A Minibinder Strand Paired with a DUF3467-Domain Protein

One tyrosine stands out at this site. It begins a strand of the target, it offers both a broad aromatic ring and a polar hydroxyl, and more of the binder gathers around it than around any other target residue. The target is a DUF3467 domain-containing protein from Methanomicrobia, and the binder is a minibinder of 94 residues. The structures described here are computed, and so are the outcomes: each verdict condenses how a structure-prediction model sees the interface, and none is a laboratory result.

Target sequence: MAEENTPQKLPAQPAPGQQPYEIVIEVSKEEDFKRFYAIGAIGVNNIYDFRVSFYNDDPELGQRNGVKKIQRKIGTEVILSPVAAKELARWLTQNVKDYENKFGEIKSQSGQRGNSKGTADNDTTVLDGYA

Starting binder sequence: SNGLRRRITLPRPKTIKELIEMVKELIKQLISHKVIIELIKEFVEENGSSVDDIAKEFQKQKKKLEKAYYYPIEGIMIKLFGRERFLKHLKKYQ

Predicted starting complex, target first:
């Protein structure tokens, strides 16, 4: 038995049918990749997934009585598993914090309400599940 | 941790319990349903498991898995095996 004469890093290959799965993830764009500028999102949840509809506003600028009408149109809906939704939320929150640390606080309606006790509730119609 | 490009190595499942654990891990790693379905198909081909056996073992996991994993896995199984076929078996064992 002369096995010590093979000084190679030889983790034994797994037995047949015992080989681990190897999954390599590479990023590319879909053939019909589209960009969508979203000014906001409306969320709907169920037990299986989170559904986030991103919208933008189209102006209907022909208002004649001083009332400006805006068509809020959903441009795309993204359906996320609960884990994916949680990871997206964590990632966005951290990136917003990093942005604020570098460039100063972002003042938004939600942020101002959080910074100002007694903020008035607005009657914005939001589908269930929007943060 | 959170990259869009990474390599994942997973043990090849030998039992339905191990399959369910693999699917849970793939969901945690944000692997698409299409990929997960293909791996479940490979398991079925390799091990000869029936839809009934998978449904039965999965139902046992209902009390042990967090709902955030149980129901997404259920959705994947329904997409692969068909809602009536997969869920009808669960009713037979109550």

The tyrosine is Tyr21 of the target. In the starting design, binder residues Arg12, Pro13, Met22, Leu39 and Glu42 all lie against it, and Arg12 also hydrogen-bonds to it. From there the target strand runs through Glu22, Ile23, Val24 and Ile25, and the binder's first strand pairs with it: the backbones of binder residues Leu10, Ile8 and Arg6 hydrogen-bond to the backbones of Tyr21, Ile23 and Ile25. A second area lies around target residues Tyr48, Pro82 and Val83, where the binder's fourth helix brings Tyr69, Tyr71, Pro72 and Glu74. Binder residues Ile27 and Leu30 also reach Val83. This starting design is the first incumbent, and each candidate is compared with the incumbent of its moment.

The first candidate carries the mutation isoleucine 31 to glutamate. The variant is predicted to bind the target worse. Ile31 sits in a binder loop and rests against Ile25 of the target, one nonpolar side chain on another. The model cannot place Glu31 with any confidence. A likely reason is that a charged group gains nothing from a nonpolar neighbor such as Ile25. The incumbent stays.

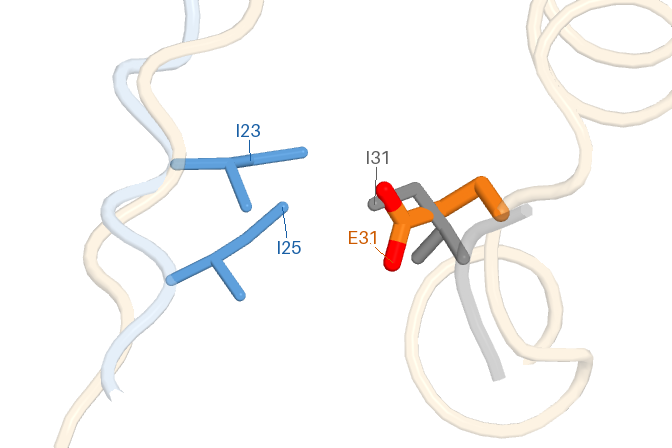
Isoleucine 31 to glutamate, with the old side chain in gray, the new one in orange, and target residues Ile23 and Ile25 in blue. The close-ups each come from a single predicted structure, whose polar contacts are dashed; the description keeps to bonds found in a majority of the models.

If proline 13 to valine and glutamate 42 to isoleucine are introduced together, the predicted verdict for binding is no change. Pro13, in a loop, and Glu42, on the second helix, both lie against the target's Tyr21. Val13 keeps only a marginal touch, while Ile42 still packs on the ring. Elsewhere, binder residues Arg5 and Arg7 form salt bridges with the target's Glu26 and Glu22, and Arg5 meets Val24, but Ile31 loses its contact with Ile25. These gains and losses may offset one another. The incumbent is unchanged.

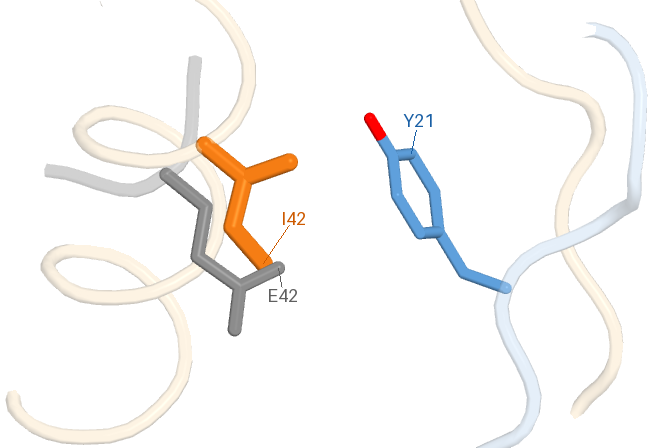
Glutamate 42 to isoleucine, beside target residue Tyr21.

Logged: isoleucine 8 to tryptophan. Predicted affinity for the target: maintained. Ile8 is in the middle of the binder's first strand, where its backbone hydrogen-bonds to the backbone of the target's Ile23. Trp8 keeps that bond, and its large side chain adds packing on Ile23 and Ile25. In the same model, Thr9 loses its hydrogen bond and its packing with Glu22, and Pro13 leaves Tyr21. The new nonpolar contact is perhaps paid for by those losses. The incumbent remains in place.

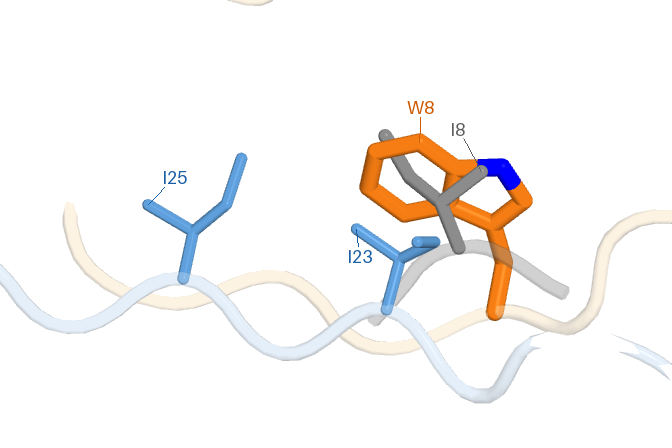
Isoleucine 8 to tryptophan, near target residues Ile23 and Ile25.

The next candidate pairs tyrosine 71 to tryptophan with proline 72 to leucine. Predicted binding after these mutations is the same. Both positions are on the fourth helix. Tyr71 packs on Ile47 and Tyr48 of the target, whereas Trp71 keeps only Ile47. Pro72 packs on Pro82, whereas Leu72 settles on Ser81 and Val83 instead. Arg5 also gains a salt bridge with Glu26. The contacts are rearranged rather than clearly enlarged, which may be why the verdict does not move. The incumbent holds.

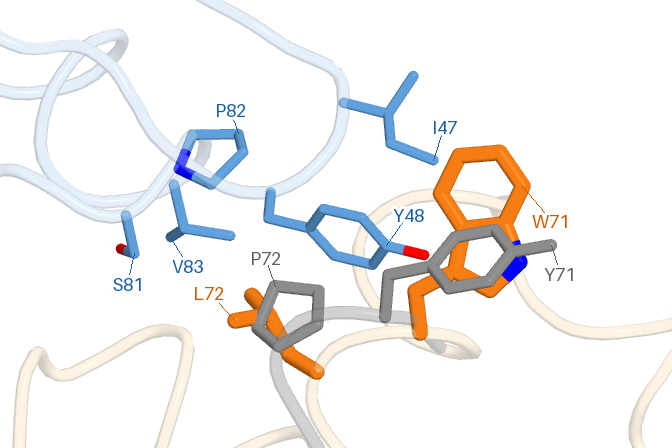
Tyrosine 71 to tryptophan and proline 72 to leucine, with target residues Ile47, Tyr48, Ser81, Pro82 and Val83.

After arginine 12 to isoleucine, the predicted affinity for the target is lower. Arg12 lies in the loop that follows the first strand. Its side chain hydrogen-bonds to the backbone of the target's Gln19 and to Tyr21, and it also packs on the tyrosine. Ile12 has no confidently modelled position. Isoleucine is shorter and has no polar group in its side chain, so it cannot replace those hydrogen bonds, and this probably explains the loss. The incumbent is kept.

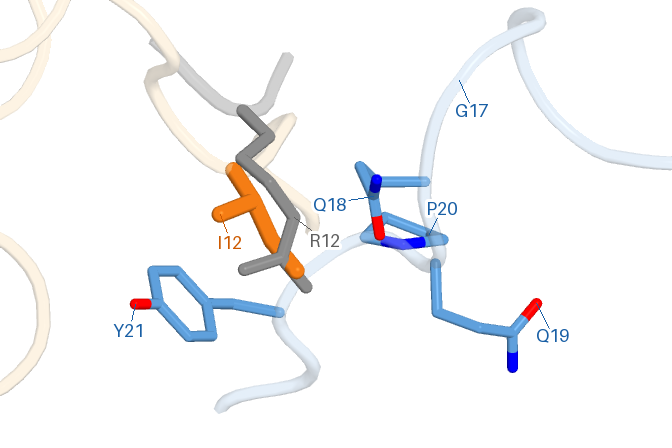
Arginine 12 to isoleucine, with target residues Gly17, Gln18, Gln19, Pro20 and Tyr21.

Position 8 is mutated again, this time isoleucine 8 to methionine. The variant is predicted to bind the target about as well. The backbone hydrogen bond to Ile23 persists, and the flexible, nonpolar Met8 now also packs on that residue. Arg5 gains a salt bridge with Glu26. Neither addition shifts the verdict, and the contacts do not show why. The incumbent stands.

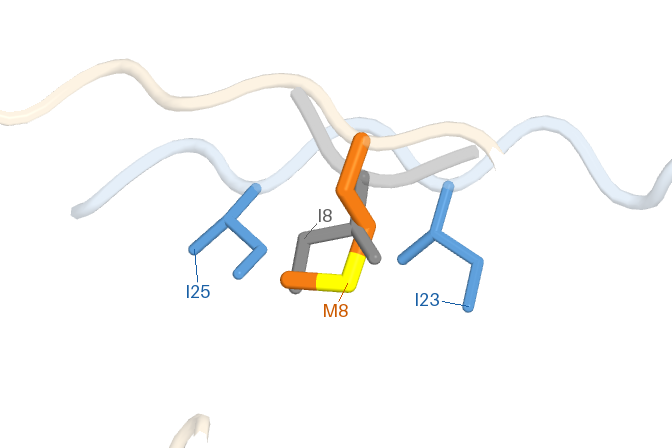
Isoleucine 8 to methionine, near target residues Ile23 and Ile25.

If phenylalanine 43 to leucine is introduced, the predicted verdict for binding is no change. Phe43 is on the second helix and only grazes the target's Tyr21. Leu43, smaller but still nonpolar, is not placed with confidence. With so little contact at the outset, there is probably little to lose. The incumbent is not replaced.

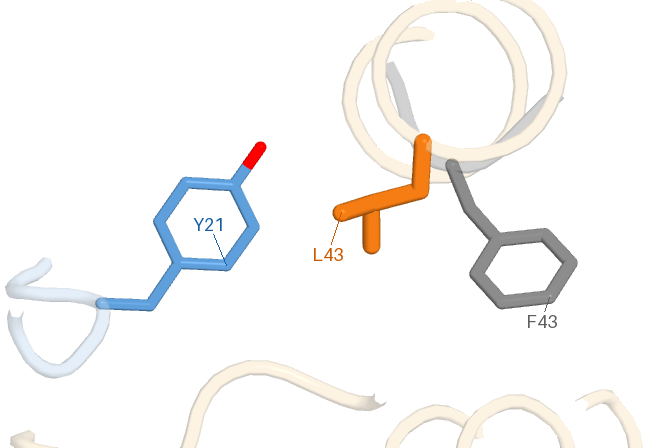
Phenylalanine 43 to leucine, beside target residue Tyr21.

Logged: arginine 12 to lysine together with leucine 30 to histidine. Predicted affinity for the target: maintained. Lys12 still packs on Tyr21 but gives up the hydrogen bonds that Arg12 makes to Tyr21 and to the backbone of Gln19. In its loop, Leu30 packs on Val83, Ala84 and Glu87 of the target; His30 keeps Ala84 and hydrogen-bonds to Glu87. Arg5 pairs with Glu26, and Ile8 packs on Ile25. Lysine keeps the length and positive charge of arginine, which may help it serve here, although the two mutations cannot be judged apart. The incumbent carries on.

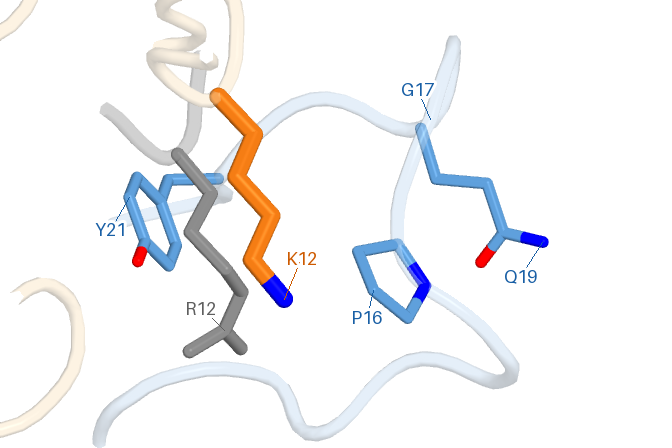
Arginine 12 to lysine, with target residues Pro16, Gly17, Gln19 and Tyr21.

Another candidate changes lysine 28 to glutamine. Predicted binding after this mutation is the same. Lys28 is on the first helix, at the margin of the interface, where it makes only slight contact with the target's Val83. Gln28 has no reliable placement. Exchanging a charged side chain for a neutral polar one probably matters little where the target is hardly met. The incumbent stays as it is.

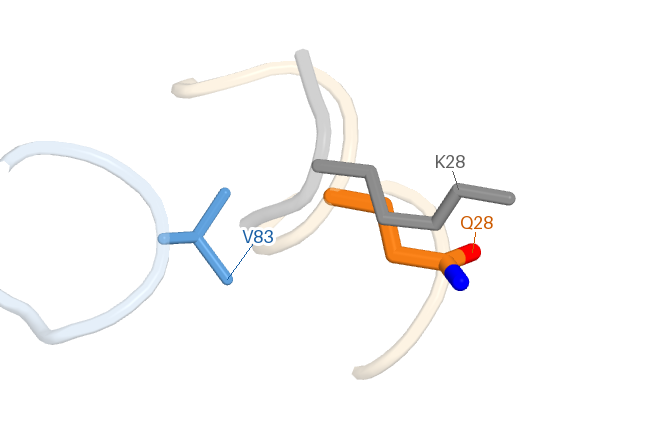
Lysine 28 to glutamine, near target residue Val83.

After leucine 10 to isoleucine, the predicted affinity for the target is higher. Residue 10 is on the first strand, and its backbone hydrogen-bonds to the backbone of Tyr21 before and after the mutation. What changes is the side chain: Ile10 packs on Tyr21, where Leu10 does not. The two side chains are equally nonpolar and alike in size, so the different branching of isoleucine is the likely source of the new contact. This candidate becomes the incumbent, and Ile10 is carried forward.

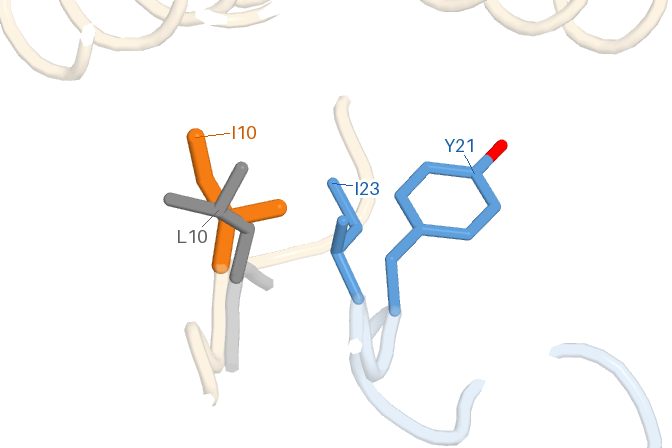
Leucine 10 to isoleucine, near target residues Tyr21 and Ile23.

On the new incumbent, the mutation is arginine 6 to lysine. The variant is predicted to bind the target about as well. Position 6 is on the first strand, opposite the target's Ile25. Lys6 keeps both the backbone hydrogen bond to that residue and the packing against it. Both side chains are long and positively charged, which fits the unchanged verdict. The incumbent, with Arg6, remains.

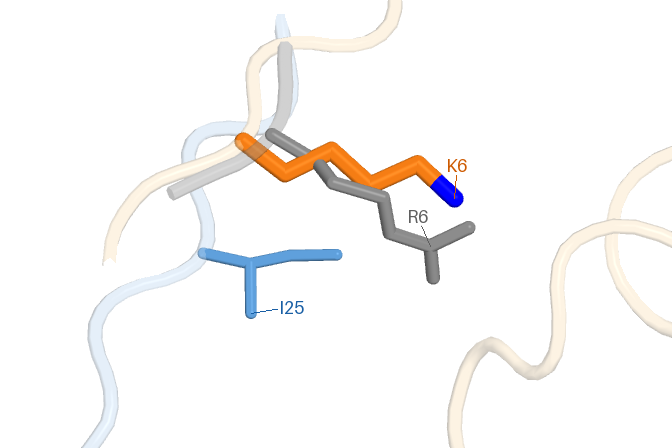
Arginine 6 to lysine, beside target residue Ile25.

If leucine 26 to phenylalanine is introduced, the predicted verdict for binding is impairment. Leu26 is on the first helix and makes only a faint contact with the target's Ile23. Phe26 is not confidently placed. The larger aromatic ring may be hard to accommodate, but so small a contact does not itself account for the loss. The incumbent is retained.

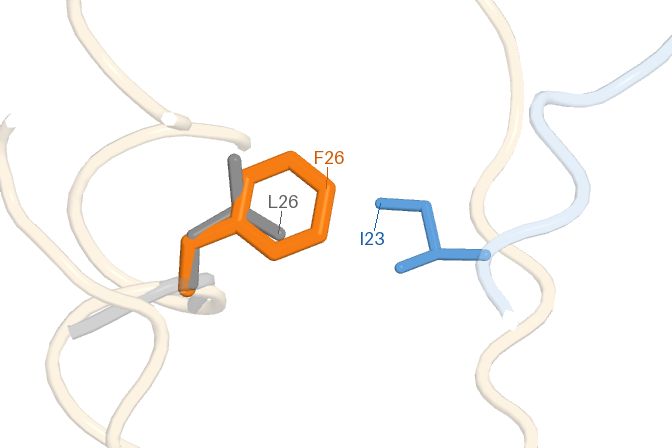
Leucine 26 to phenylalanine, near target residue Ile23.

Logged: isoleucine 8 to tyrosine. Predicted affinity for the target: worsened. Tyr8 keeps the backbone hydrogen bond to Ile23 and packs on that residue, much as Met8 does. Trp8, also aromatic, holds its ground in the earlier comparison, so neither size nor aromaticity offers a simple answer. The contacts leave this result unexplained. The incumbent does not change.

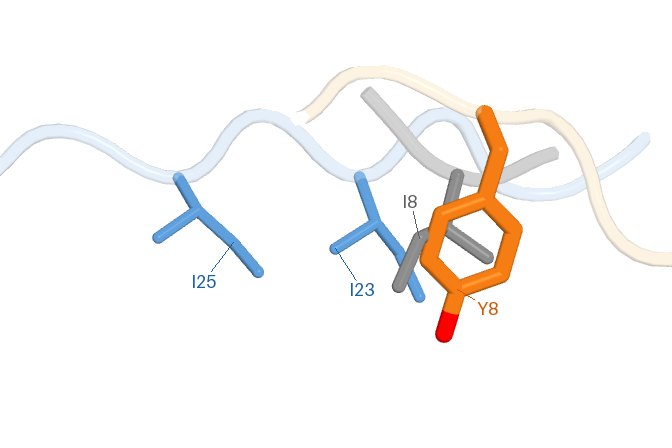
Isoleucine 8 to tyrosine, near target residues Ile23 and Ile25.

Attention returns to the fourth helix with proline 72 to tyrosine. Predicted binding after this mutation is far stronger. Pro72 packs on the target's Pro82 alone; Tyr72 packs on both Ser81 and Pro82. Nearby, Ala68 of the binder also comes to rest on Pro82, while Ile27 loses its contact with Val83. The larger aromatic side chain probably covers more of this part of the target than proline can. The candidate becomes the incumbent, now with Ile10 and Tyr72.

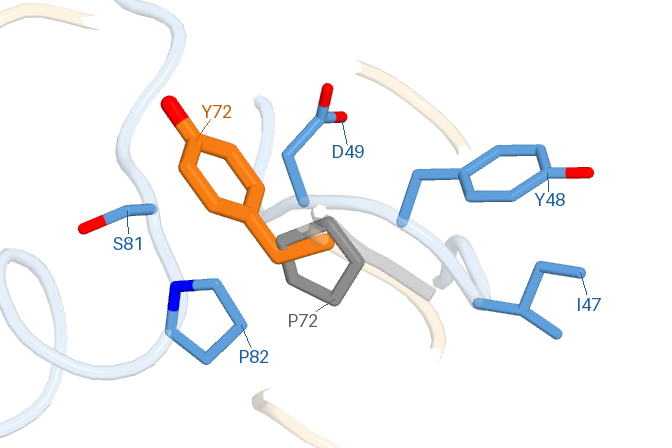
Proline 72 to tyrosine, with target residues Ile47, Tyr48, Asp49, Ser81 and Pro82.

After glutamate 74 to alanine, the predicted affinity for the target is lower. In the incumbent, Glu74 of the fourth helix hydrogen-bonds to the target's Tyr48 and packs on it. Ala74 has no lasting contact with the target, and a new contact between Leu4 and Val27 does not make up for it. Alanine's small side chain has no polar group with which to form the hydrogen bond, the likeliest reason for the loss. The incumbent keeps Glu74.

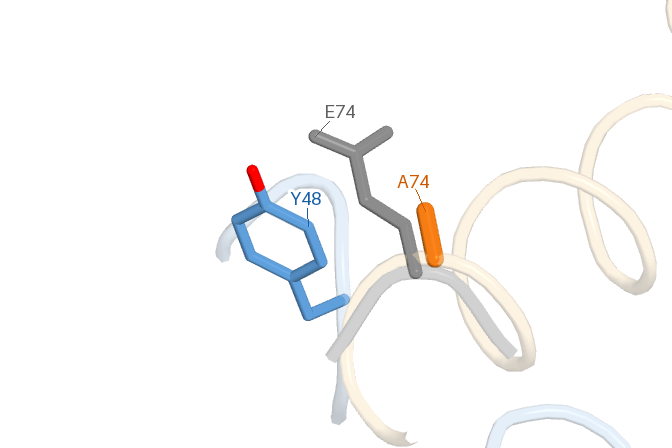
Glutamate 74 to alanine, beside target residue Tyr48.

A further candidate joins tyrosine 72 to leucine with glutamate 74 to glutamine. The variant is predicted to bind the target far worse. Leu72 has only weak contact with Pro82 and Val83, in place of the packing of Tyr72 on Ser81 and Pro82. Gln74 does not hold on to Tyr48, and Ala68 leaves Pro82; Leu30 gains packing on Glu87. Leucine lacks the aromatic ring and glutamine the negative charge, and either lack may contribute, but the pair does not show how the loss divides. The incumbent stays.

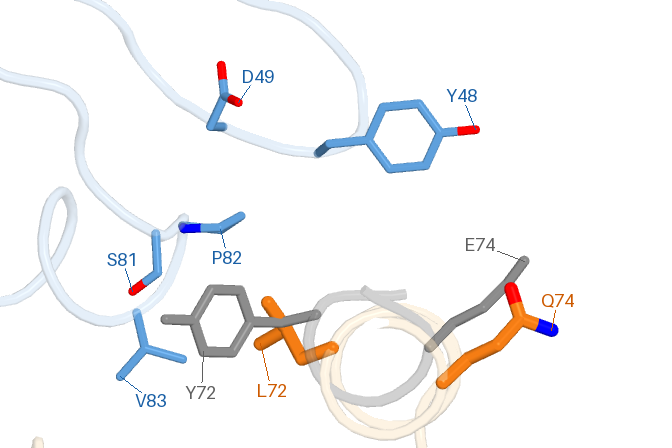
Tyrosine 72 to leucine and glutamate 74 to glutamine, with target residues Tyr48, Asp49, Ser81, Pro82 and Val83.

If proline 11 to asparagine and glycine 75 to leucine are introduced together, the predicted verdict for binding is improvement. Pro11, in the loop after the first strand, scarcely meets Tyr21, and Asn11 has no stable contact with the target. Gly75, on the fourth helix, is only just within reach of Tyr48, whereas Leu75 packs on it. Glycine has no side chain to offer, so the new nonpolar contact is a plausible contributor, though the joint change proves neither mutation's share. Both enter the incumbent.

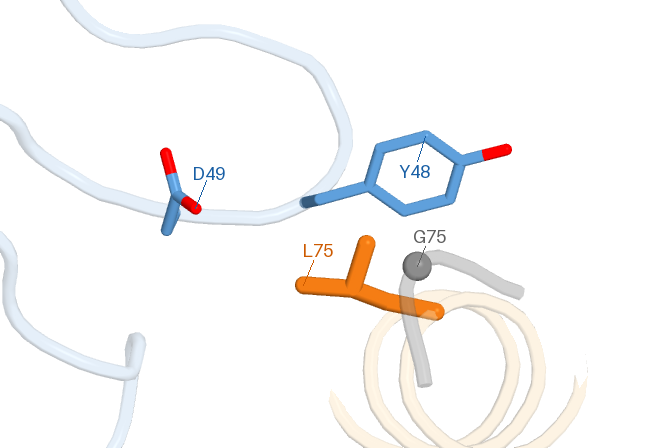
Glycine 75 to leucine, near target residues Tyr48 and Asp49.

Logged: isoleucine 8 to valine together with tyrosine 72 to glutamate. Predicted affinity for the target: much worsened. Val8 keeps the backbone hydrogen bond to Ile23. Glu72 makes only slight contact with Ser81, Pro82 and Val83, Ala68 loses Pro82, and Glu74 no longer packs on Tyr48. New contacts appear elsewhere: a backbone hydrogen bond from Leu4 to Val27, a salt bridge from Arg7 to Glu22, and packing of Ile31 on Ile23. A charged side chain probably suits Pro82 and Val83 poorly, but the two mutations are not separated. The incumbent is kept.

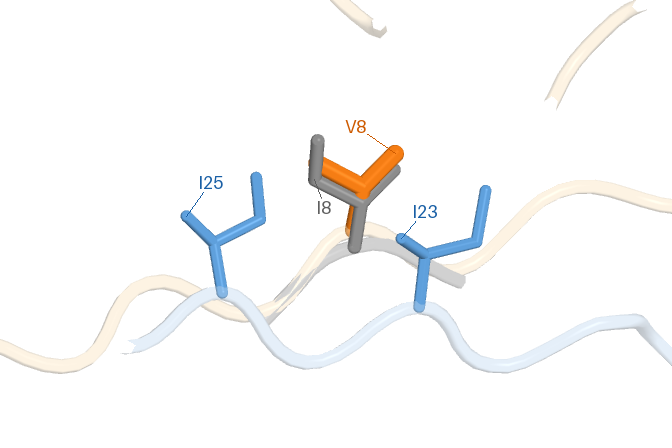
Isoleucine 8 to valine, near target residues Ile23 and Ile25.

The best design overall is therefore the incumbent with Ile10, Asn11, Tyr72 and Leu75. Its binding is predicted to be far stronger than that of the starting design, and its interface is modelled with confidence.

Final binder sequence: SNGLRRRITINRPKTIKELIEMVKELIKQLISHKVIIELIKEFVEENGSSVDDIAKEFQKQKKKLEKAYYYYIELIMIKLFGRERFLKHLKKYQ

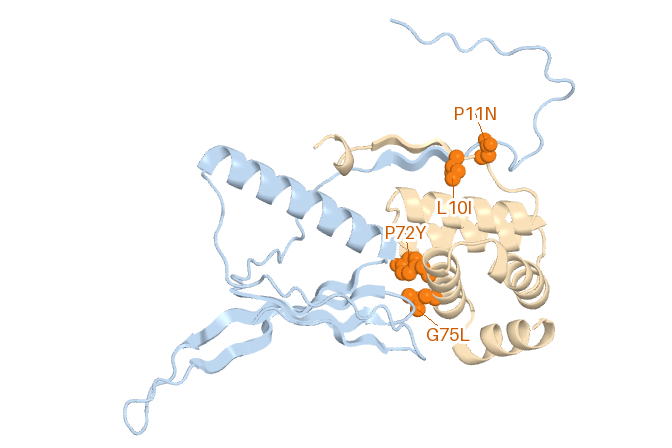
The whole final complex, with the target in pale blue, the binder in pale orange, and the side chains that differ from the start as orange spheres.

What this target wants, as far as the predictions go, is a paired strand with well-chosen side chains at either end of the site. Along the strand, the backbones of binder residues 6, 8 and 10 carry the pairing. Isoleucine is favored over leucine at position 10, where it packs on Tyr21. Arginine and lysine serve equally at position 6. Position 8 accepts isoleucine, methionine or tryptophan, but tyrosine is disfavored for reasons the contacts do not reveal, and valine is untested on its own.

Around Tyr21, position 12 favors a long, positively charged side chain. Arginine is the safer choice, since lysine holds up only in company with another mutation, and isoleucine is disfavored. Position 31, facing Ile25, favors a nonpolar residue and should not be given glutamate. Position 26 favors leucine over phenylalanine, while positions 28 and 43 tolerate the single substitutions tried.

On the fourth helix, the predictions favor tyrosine at position 72, against Ser81 and Pro82. Proline is much weaker there, and leucine and glutamate fare badly in paired mutations. Position 74 favors glutamate, which can hydrogen-bond to Tyr48; alanine is to be avoided, and glutamine is doubtful because it was tried only alongside the loss of Tyr72. Leucine at position 75 is a promising partner for Tyr48, though its benefit is not separated from that of Asn11.